How can a small protein grip a surface where lysines and arginines crowd around exposed methionines and tyrosines? It must cover greasy patches while accommodating the charges beside them. Here an 82-residue minibinder faces such a site on a YdeI/OmpD-associated family protein from a Chloroflexota bacterium. All structures and binding effects are computed estimates, untested by experiment.

Target: MTDGQLPTFHFRAHVLRDLDIPDGYMKHYVPIPDDVADALAAAAITHVEGRLNDHDFRRVIQERPDGVRCLKFGMTWLRRAGLDVDDEVMVELAEDPDPDRVDVPDELAALLADAPSVAAYWETLAPSRRKMLGYHVERAKRADTRQRRARKIIDELREEMPG

Starting binder: EEFTEEDERFLRRFIEAALNGEPFSSVDSLNELFERLFANEDDDEDLSISEIADKLLRIIRRYFERNGYSDADFEKFRALFR

Backbone model:
């Protein structure tokens, strides 16, 4: 009988780059030690969440052609985390308990918290739409741009709302 | 914008999972798609909600046409972004 759930795993790794993947695609990855990856696979866990240093992530475990299991990261996420190739990171890794949850970037979440009617409307949107809008905010390089995009989204949702 | 073999690999995985009703949040597939689609977007570009959706759906529509998906398949996919 198990004690319910796997523990949160902790390990060190480096941010690596797959030189065979073209520019404009996610070519950076963080390898998962075989013992950790085997434990997750034995439990049929493919969707994970965790941290690289102090930065939260949610990813799907992938397998490289050479058999190394890994997590992939794009430049948008790495830039926000202040990470680059060859950086060493401390990794926390566990099962994602709700893979269908749509996380909202901070700038947009703050505005929704201040606008309850818009927040309720936001929850009626399809998850894919919510993810698309959140990513539009999250990907902006400058904080003032992220704030501006979040505010525009809120204003447009107000105009969209019934009544 | 022309699809590459890498575009088709990522799009196929995402689209087939979505049409088969698998859990949302192949977060990597969505991140991959968005990173590619918006790689050249300037921070100063100020898109409306409608323009963001149109940009995404236009690219997906072209993929469906090139790969022989029906209009009905596309409409099922489009509903995920309503």
């Amino acid at each position: 009988m198990t004690d319910g759930q796997l523990p949160t795993f902790h390990f060190r790794a480096h941010v690596l780059r797959d030189l065979d993947i073209p520019d404009g695609y996610m070519k950076h990855y963080v390898p998962i030690p075989d013992d950790v990856a085997d434990a997750l696979a034995a439990a049929a866990i493919t969707h994970v969440e965790g941290r690289l240093n102090d930065h939260d992530f949610r990813r799907v475990i992938q397998e490289r052609p050479d058999g190394v299991r890994c997590l992939k990261f794009g430049m948008t996420w790495l830039r926000r985390a202040g990470l680059d190739v060859d950086d060493e990171v401390m990794v926390e890794l566990a099962e994602d308990p709700d893979p269908d949850r749509v996380d909202v970037p901070d700038e947009l979440a703050a505005l929704l918290a201040d606008a309850p009617s818009v927040a309720a409307y936001w929850e009626t949107l399809a998850p894919s739409r919510r993810k698309m809008l959140g990513y539009h905010v999250e990907r902006a390089k400058r904080a003032d741009t992220r704030q501006r995009r979040a505010r525009k989204i809120i204003d447009e949702l107000r105009e969209e709302m019934p009544g | 914008e022309e699809f590459t073999e890498e575009d088709e690999r990522f799009l196929r995985r995402f689209i087939e999972a979505a049409l088969n009703g698998e859990p949302f949040s192949s977060v990597d597939s969505l991140n991959e798609l968005f990173e590619r689609l918006f790689a050249n977007e300037d921070d100063d570009e100020d898109l409306s909600i409608s323009e963001i959706a149109d940009k995404l759906l236009r690219i997906i529509r072209r993929y469906f046409e090139r790969n022989g998906y029906s209009d009905a398949d596309f409409e099922k996919f489009r509903a995920l972004f309503r």

Each round alters the parent, the best design so far, and only an improvement replaces it. Substituted residues belong to the binder, their contact partners to the target.

## Round 1

Problem: Does changing proline 23 to asparagine and phenylalanine 34 to tyrosine hurt binding? Pro23 grazes target Asp100; Phe34 rests against Lys131, Met132 and Tyr135.

Solution: Yes, predicted binding suffers. Asn23 hydrogen-bonds to Asp100 and Tyr34 to His136, but Tyr34 leaves Lys131. Its hydroxyl may force an awkward fit.

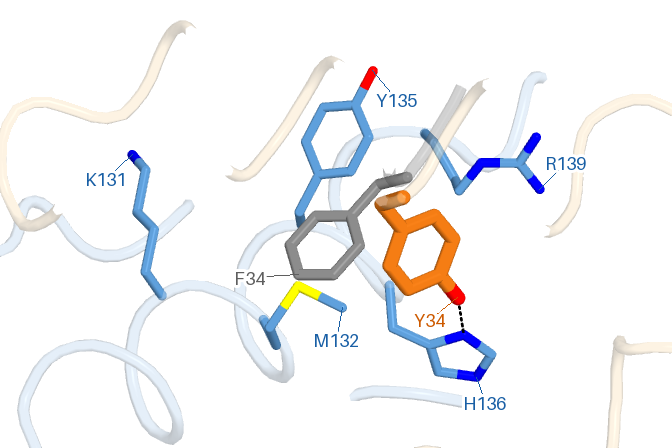
Phenylalanine 34 (gray) to tyrosine (orange), with target Met132, Tyr135 and His136 (blue). These views use one predicted model apiece and draw its polar contacts as dashes; a bond that most other predictions lack is treated as absent in the text.

## Round 2

Problem: Good or bad for binding: glutamate 32 to aspartate, leucine 56 to isoleucine and phenylalanine 81 to tyrosine? Glu32 salt-bridges target Lys72, Leu56 grazes Met132, and Phe81 covers Ser128 and Met132.

Solution: Bad, in the prediction, and no reliable complex emerges. The shorter acid might miss Lys72.

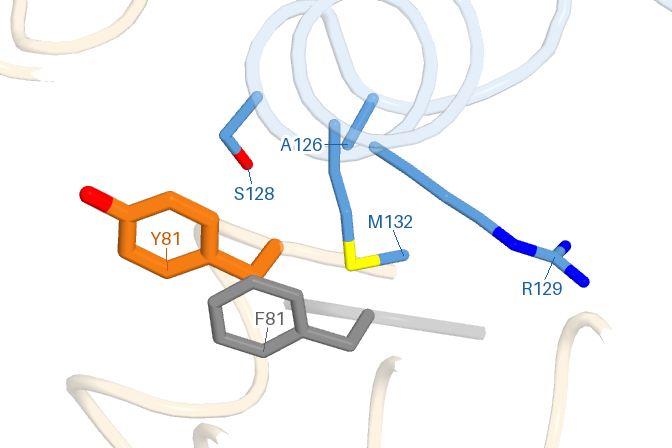
Phenylalanine 81 to tyrosine, near target Ser128 and Met132.

## Round 3

Problem: Are isoleucine 49 to leucine and leucine 56 to alanine tolerated? Ile49 nestles among target Leu133, Ile153 and Leu157; Leu56 brushes Met132.

Solution: No, predicted affinity falls sharply, and the binder's placement is uncertain. Alanine may leave its helices poorly packed.

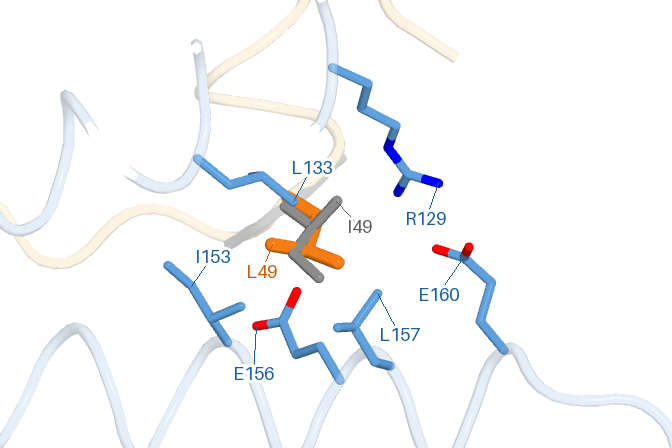
Isoleucine 49 to leucine, among target Leu133, Ile153 and Leu157.

## Round 4

Problem: Do phenylalanine 34 to leucine and leucine 80 to glutamate make the binder less effective? Phe34 touches target Lys131, Met132 and Tyr135; Leu80's backbone bonds to Ser128.

Solution: No, it is modelled as more effective and becomes the parent. Leu34 keeps Met132 and Tyr135, while Glu80's side chain hydrogen-bonds to Ser128, plausibly suiting that polar spot.

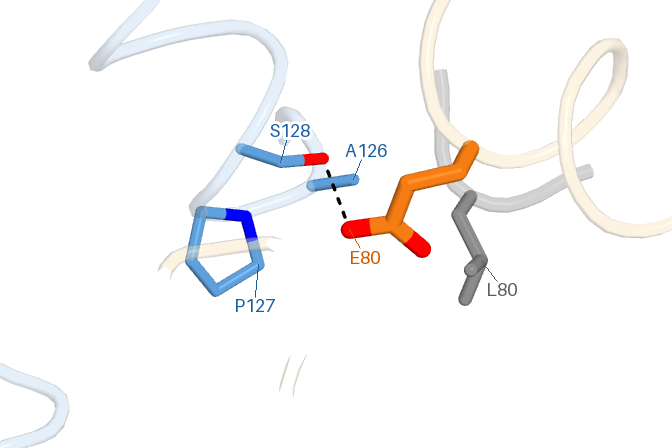
Leucine 80 to glutamate, beside target Ser128.

## Round 5

Problem: How do arginine 36 to lysine and glutamate 80 to leucine change binding? Arg36 hydrogen-bonds to target Tyr25, and Glu80 to Ser128.

Solution: They severely erode predicted binding. Both side-chain hydrogen bonds vanish, and either loss could matter.

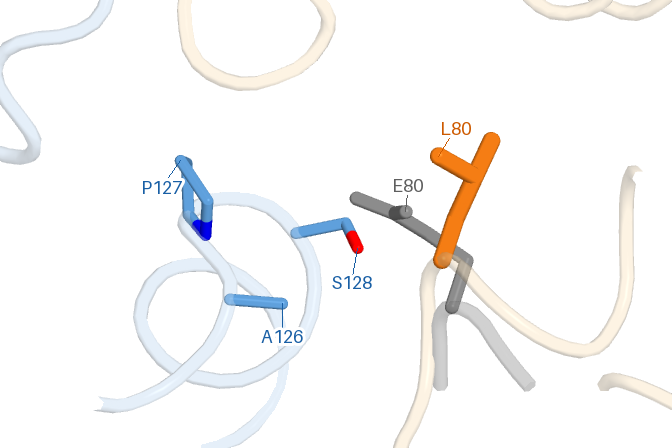
Glutamate 80 to leucine, beside target Ser128.

## Round 6

Problem: Evaluate glutamate 6 to histidine, proline 23 to asparagine, valine 27 to serine and isoleucine 52 to methionine: better, worse or equivalent? Glu6 touches target Tyr25, Pro23 grazes Asp100, Val27 grazes Lys131, and Ile52 meets Met132 and His136.

Solution: A better predicted binder, so all four stay. His6 adds Ile21 and Pro22, Asn23 bonds to Asp100, Ser27 remains peripheral, and Met52 keeps both partners. Broader loop coverage may explain the gain.

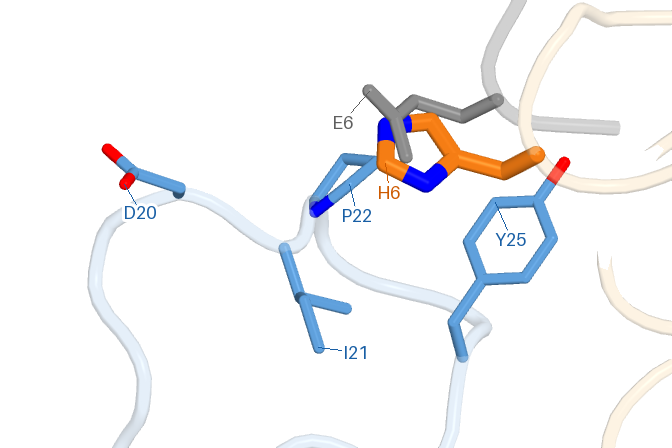
Glutamate 6 to histidine, near target Ile21, Pro22 and Tyr25.

## Round 7

Problem: Do aspartate 28 to glycine, glutamate 41 to valine and isoleucine 49 to leucine hurt binding? Asp28 contacts target Arg59, Val60 and Gln62; Glu41 has no steady partner; Ile49 touches Leu133, Glu156 and Leu157.

Solution: No, they help predicted binding and carry forward. Gly28 and Val41 make little contact, while Leu49 also reaches Ile153, perhaps filling that hydrophobic patch better. Suspicion for round 3 thus shifts toward Ala56.

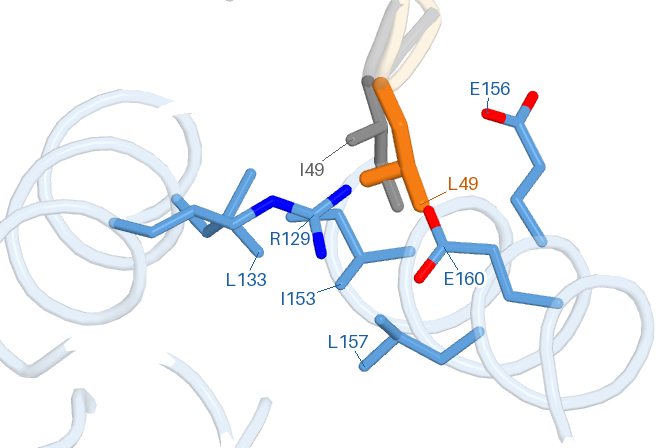
Isoleucine 49 to leucine, with target Leu133, Ile153 and Glu156.

## Round 8

Problem: Good or bad: aspartate 7 to proline, asparagine 23 to leucine, phenylalanine 24 to glutamate and phenylalanine 38 to methionine? Asp7 bonds to target Tyr25 and Asn23 to Asp100; Phe24 skims Ser128; Phe38 covers Met132 and Tyr135.

Solution: Very bad for computed binding, with no dependable arrangement. Proline may disrupt the first helix, though no substitution is isolated.

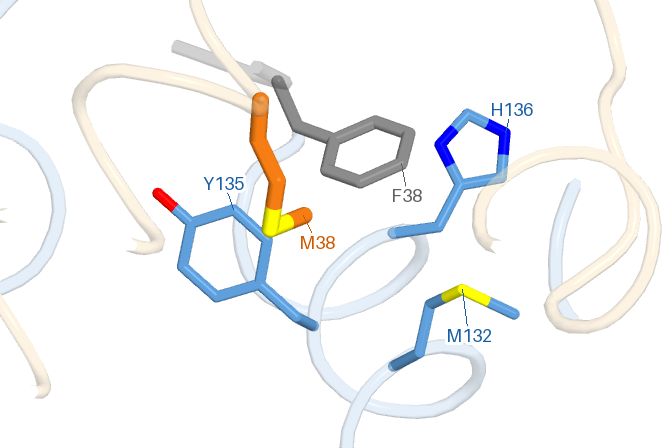
Phenylalanine 38 to methionine, overlaid on the parent's pose near target Met132 and Tyr135.

## Round 9

Problem: Are histidine 6 to leucine, leucine 34 to arginine and aspartate 43 to glutamine tolerated? His6 contacts the target's Tyr25 loop, Leu34 touches Met132 and Tyr135, and Asp43 bonds to Lys141, Arg142 and Thr145.

Solution: No, much predicted affinity is lost, and the complex cannot be placed reliably. Glutamine may break Asp43's hydrogen-bond network.

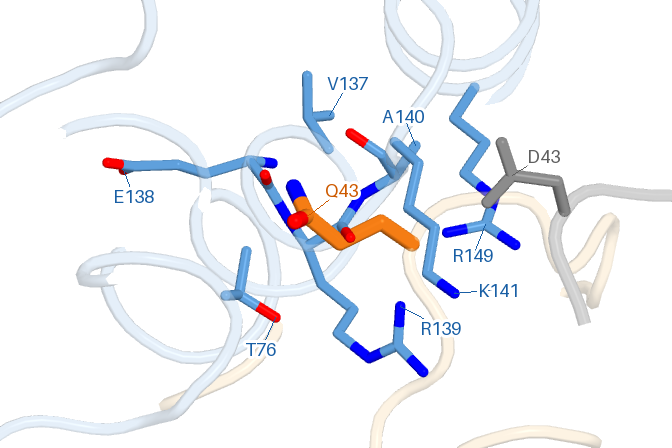
Aspartate 43 to glutamine, overlaid on the parent's pose near target Ala140 and Lys141.

## Round 10

Problem: Do serine 25 to alanine, glutamate 32 to alanine and alanine 39 to serine make the binder less effective? Ser25 touches target Pro127 and Ser128, Glu32 salt-bridges Lys72, and Ala39's backbone bonds to Arg139.

Solution: Yes, less effective as modelled. Ala25 and Ser39 retain backbone bonds, but Ala32 forfeits the salt bridge, a likely cost.

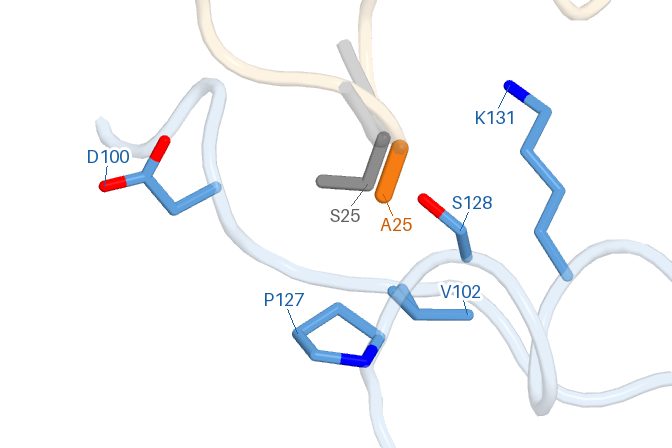
Serine 25 to alanine, beside target Pro127 and Ser128.

## Round 11

Problem: How do serine 25 to phenylalanine and glycine 28 to arginine change binding? Ser25 lies against target Pro127 and Ser128; Gly28 scarcely reaches Val60.

Solution: They greatly erode expected binding. Phe25 keeps those partners, while Arg28 lands near Arg59 and Lys72, where like charges probably repel.

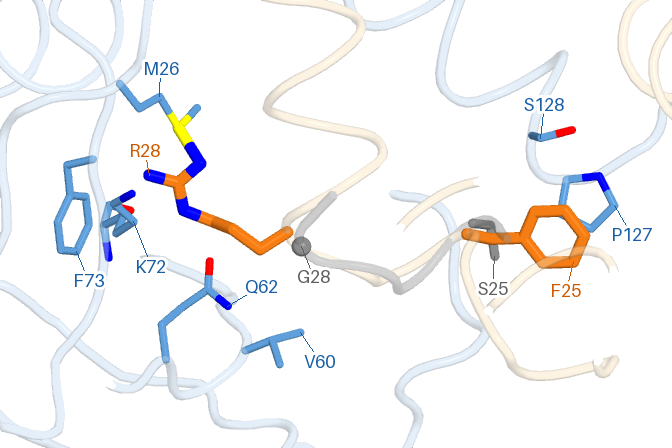
Serine 25 to phenylalanine and glycine 28 to arginine, with target Lys72 and Pro127.

## Round 12

Problem: Evaluate asparagine 31 to aspartate and lysine 55 to arginine: better, worse or equivalent? Asn31 hydrogen-bonds to target Lys131; Lys55 lacks a steady partner.

Solution: About equivalent in prediction, so the parent stays. Arg55 remains unengaged; Asp31 salt-bridges Lys131, perhaps merely replacing a comparable interaction.

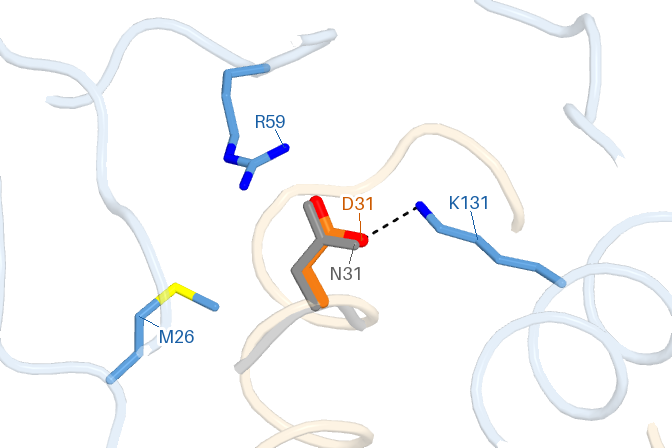
Asparagine 31 to aspartate, near target Lys131.

## Round 13

Problem: Do isoleucine 15 to valine and leucine 37 to valine hurt binding? Neither residue steadily touches the target.

Solution: No, predicted binding improves, and both are kept. Neither valine engages the target, and the scattered contact shifts elsewhere do not explain the gain.

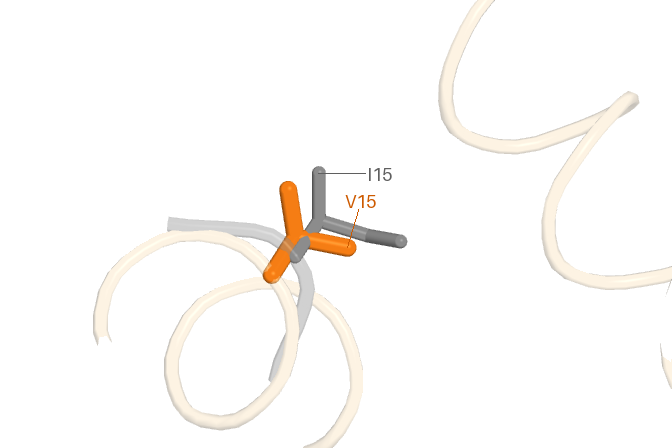
Isoleucine 15 to valine, with no target residue close enough to draw.

## Round 14

Problem: Good or bad: serine 25 to alanine, glutamate 32 to alanine and glutamate 45 to alanine? Ser25 meets target Pro127 and Ser128, Glu32 pairs with Lys72, and Glu45's backbone bonds to Arg149.

Solution: Bad for modelled binding. Ala45 keeps its backbone bond, but the Lys72 bridge disappears again. That implicates Ala32, although Ala25 accompanies it both times.

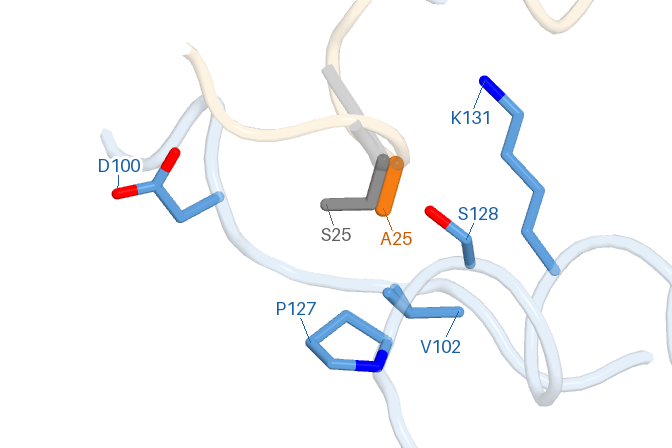
Serine 25 to alanine, near target Pro127, Ser128 and Lys131.

## Round 15

Problem: Are asparagine 31 to aspartate and glutamate 45 to alanine tolerated? Asn31 bonds to target Lys131, and Glu45 to Arg149.

Solution: Yes, with predicted affinity essentially unchanged. Asp31 forms its salt bridge, and position 45 bonds through its backbone, so its side chain seems dispensable.

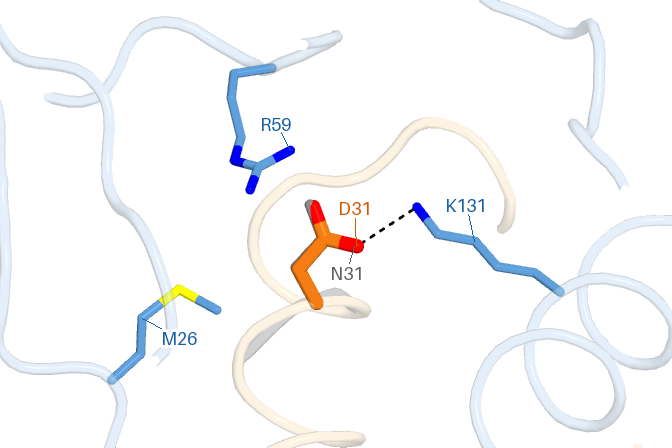
Asparagine 31 to aspartate, with target Arg59 and Lys131.

## Round 16

Problem: Do asparagine 31 to aspartate and alanine 39 to serine make the binder less effective? Their current partners are target Lys131 and Arg139, respectively.

Solution: No, it is computed to be about equally effective. Both partners remain, and serine apparently supplies the backbone bond as well as alanine does.

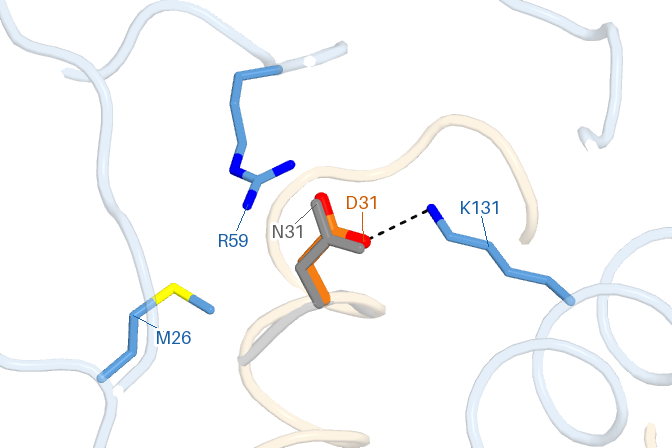
Asparagine 31 to aspartate, with target Met26 and Lys131.

## Round 17

Problem: How do glutamate 45 to phenylalanine, glutamate 80 to glutamine, phenylalanine 81 to isoleucine and arginine 82 to glutamine change binding? Glu45 bonds to target Arg149, Glu80 and Phe81 hold Ser128, and Arg82's backbone bonds to Arg129.

Solution: They sharply erode predicted binding. Phe45 and Ile81 make backbone bonds, but both glutamines hardly reach the target, suggesting a loosened C-terminus.

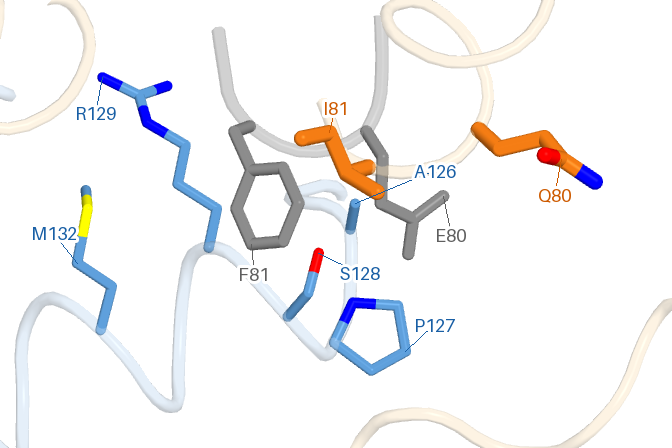
Glutamate 80 to glutamine and phenylalanine 81 to isoleucine, near target Ser128 and Arg129.

## Round 18

Problem: Evaluate leucine 34 to lysine and glutamate 45 to asparagine: better, worse or equivalent? Leu34 touches target Met132 and Tyr135; Glu45's backbone bonds to Arg149.

Solution: Roughly equivalent as modelled, and those contacts persist. Lysine's hydrocarbon stem probably stands in for leucine, so positive charge here seems insufficient to explain round 9.

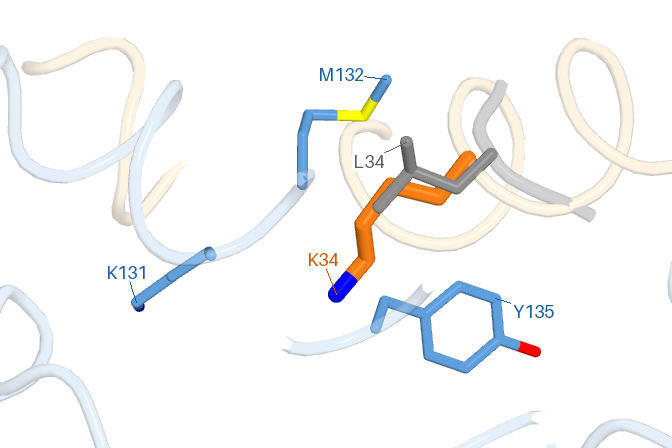
Leucine 34 to lysine, against target Met132 and Tyr135.

## What the target wants

The best design comes from round 13 and also carries the substitutions of rounds 4, 6 and 7. It is predicted to bind far better than the start, with a confidently modelled interface.

Final binder: EEFTEHDERFLRRFVEAALNGENFSSSGSLNELLERVFANVDDDEDLSLSEMADKLLRIIRRYFERNGYSDADFEKFRAEFR

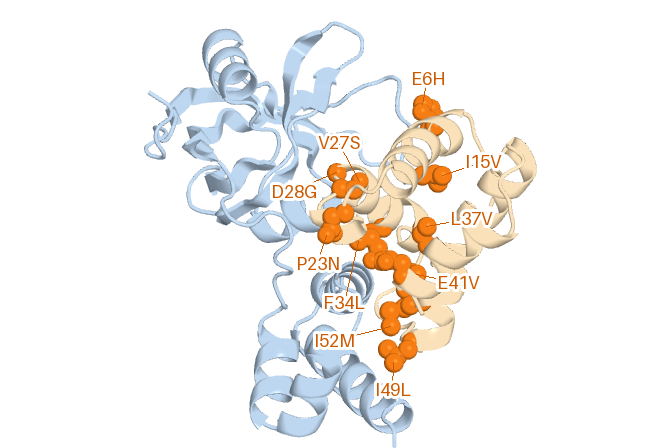
The final complex, target pale blue and binder pale orange, with changed side chains as orange spheres.

The predictions favor hydrophobic side chains against the target's helices: binder Leu34 and Phe38 on Met132 and Tyr135, Leu49 and Met52 on Leu133 and Ile153, and Leu56 on Met132. Position 34 also accepts lysine.

Around these, they favor matched polar partners: binder His6, Asp7 and Arg36 at target Tyr25, Glu32 at Lys72, Asp43 at the Lys141 loop, and Glu80 at Ser128. Binder positions 39 and 45 bond through the backbone and allow some variety.

They disfavor shortening binder Glu32 or Leu56, putting arginine at 28 or proline in the first helix, and disturbing the C-terminal contacts. Because every round combines substitutions, these single-residue lessons remain inferences.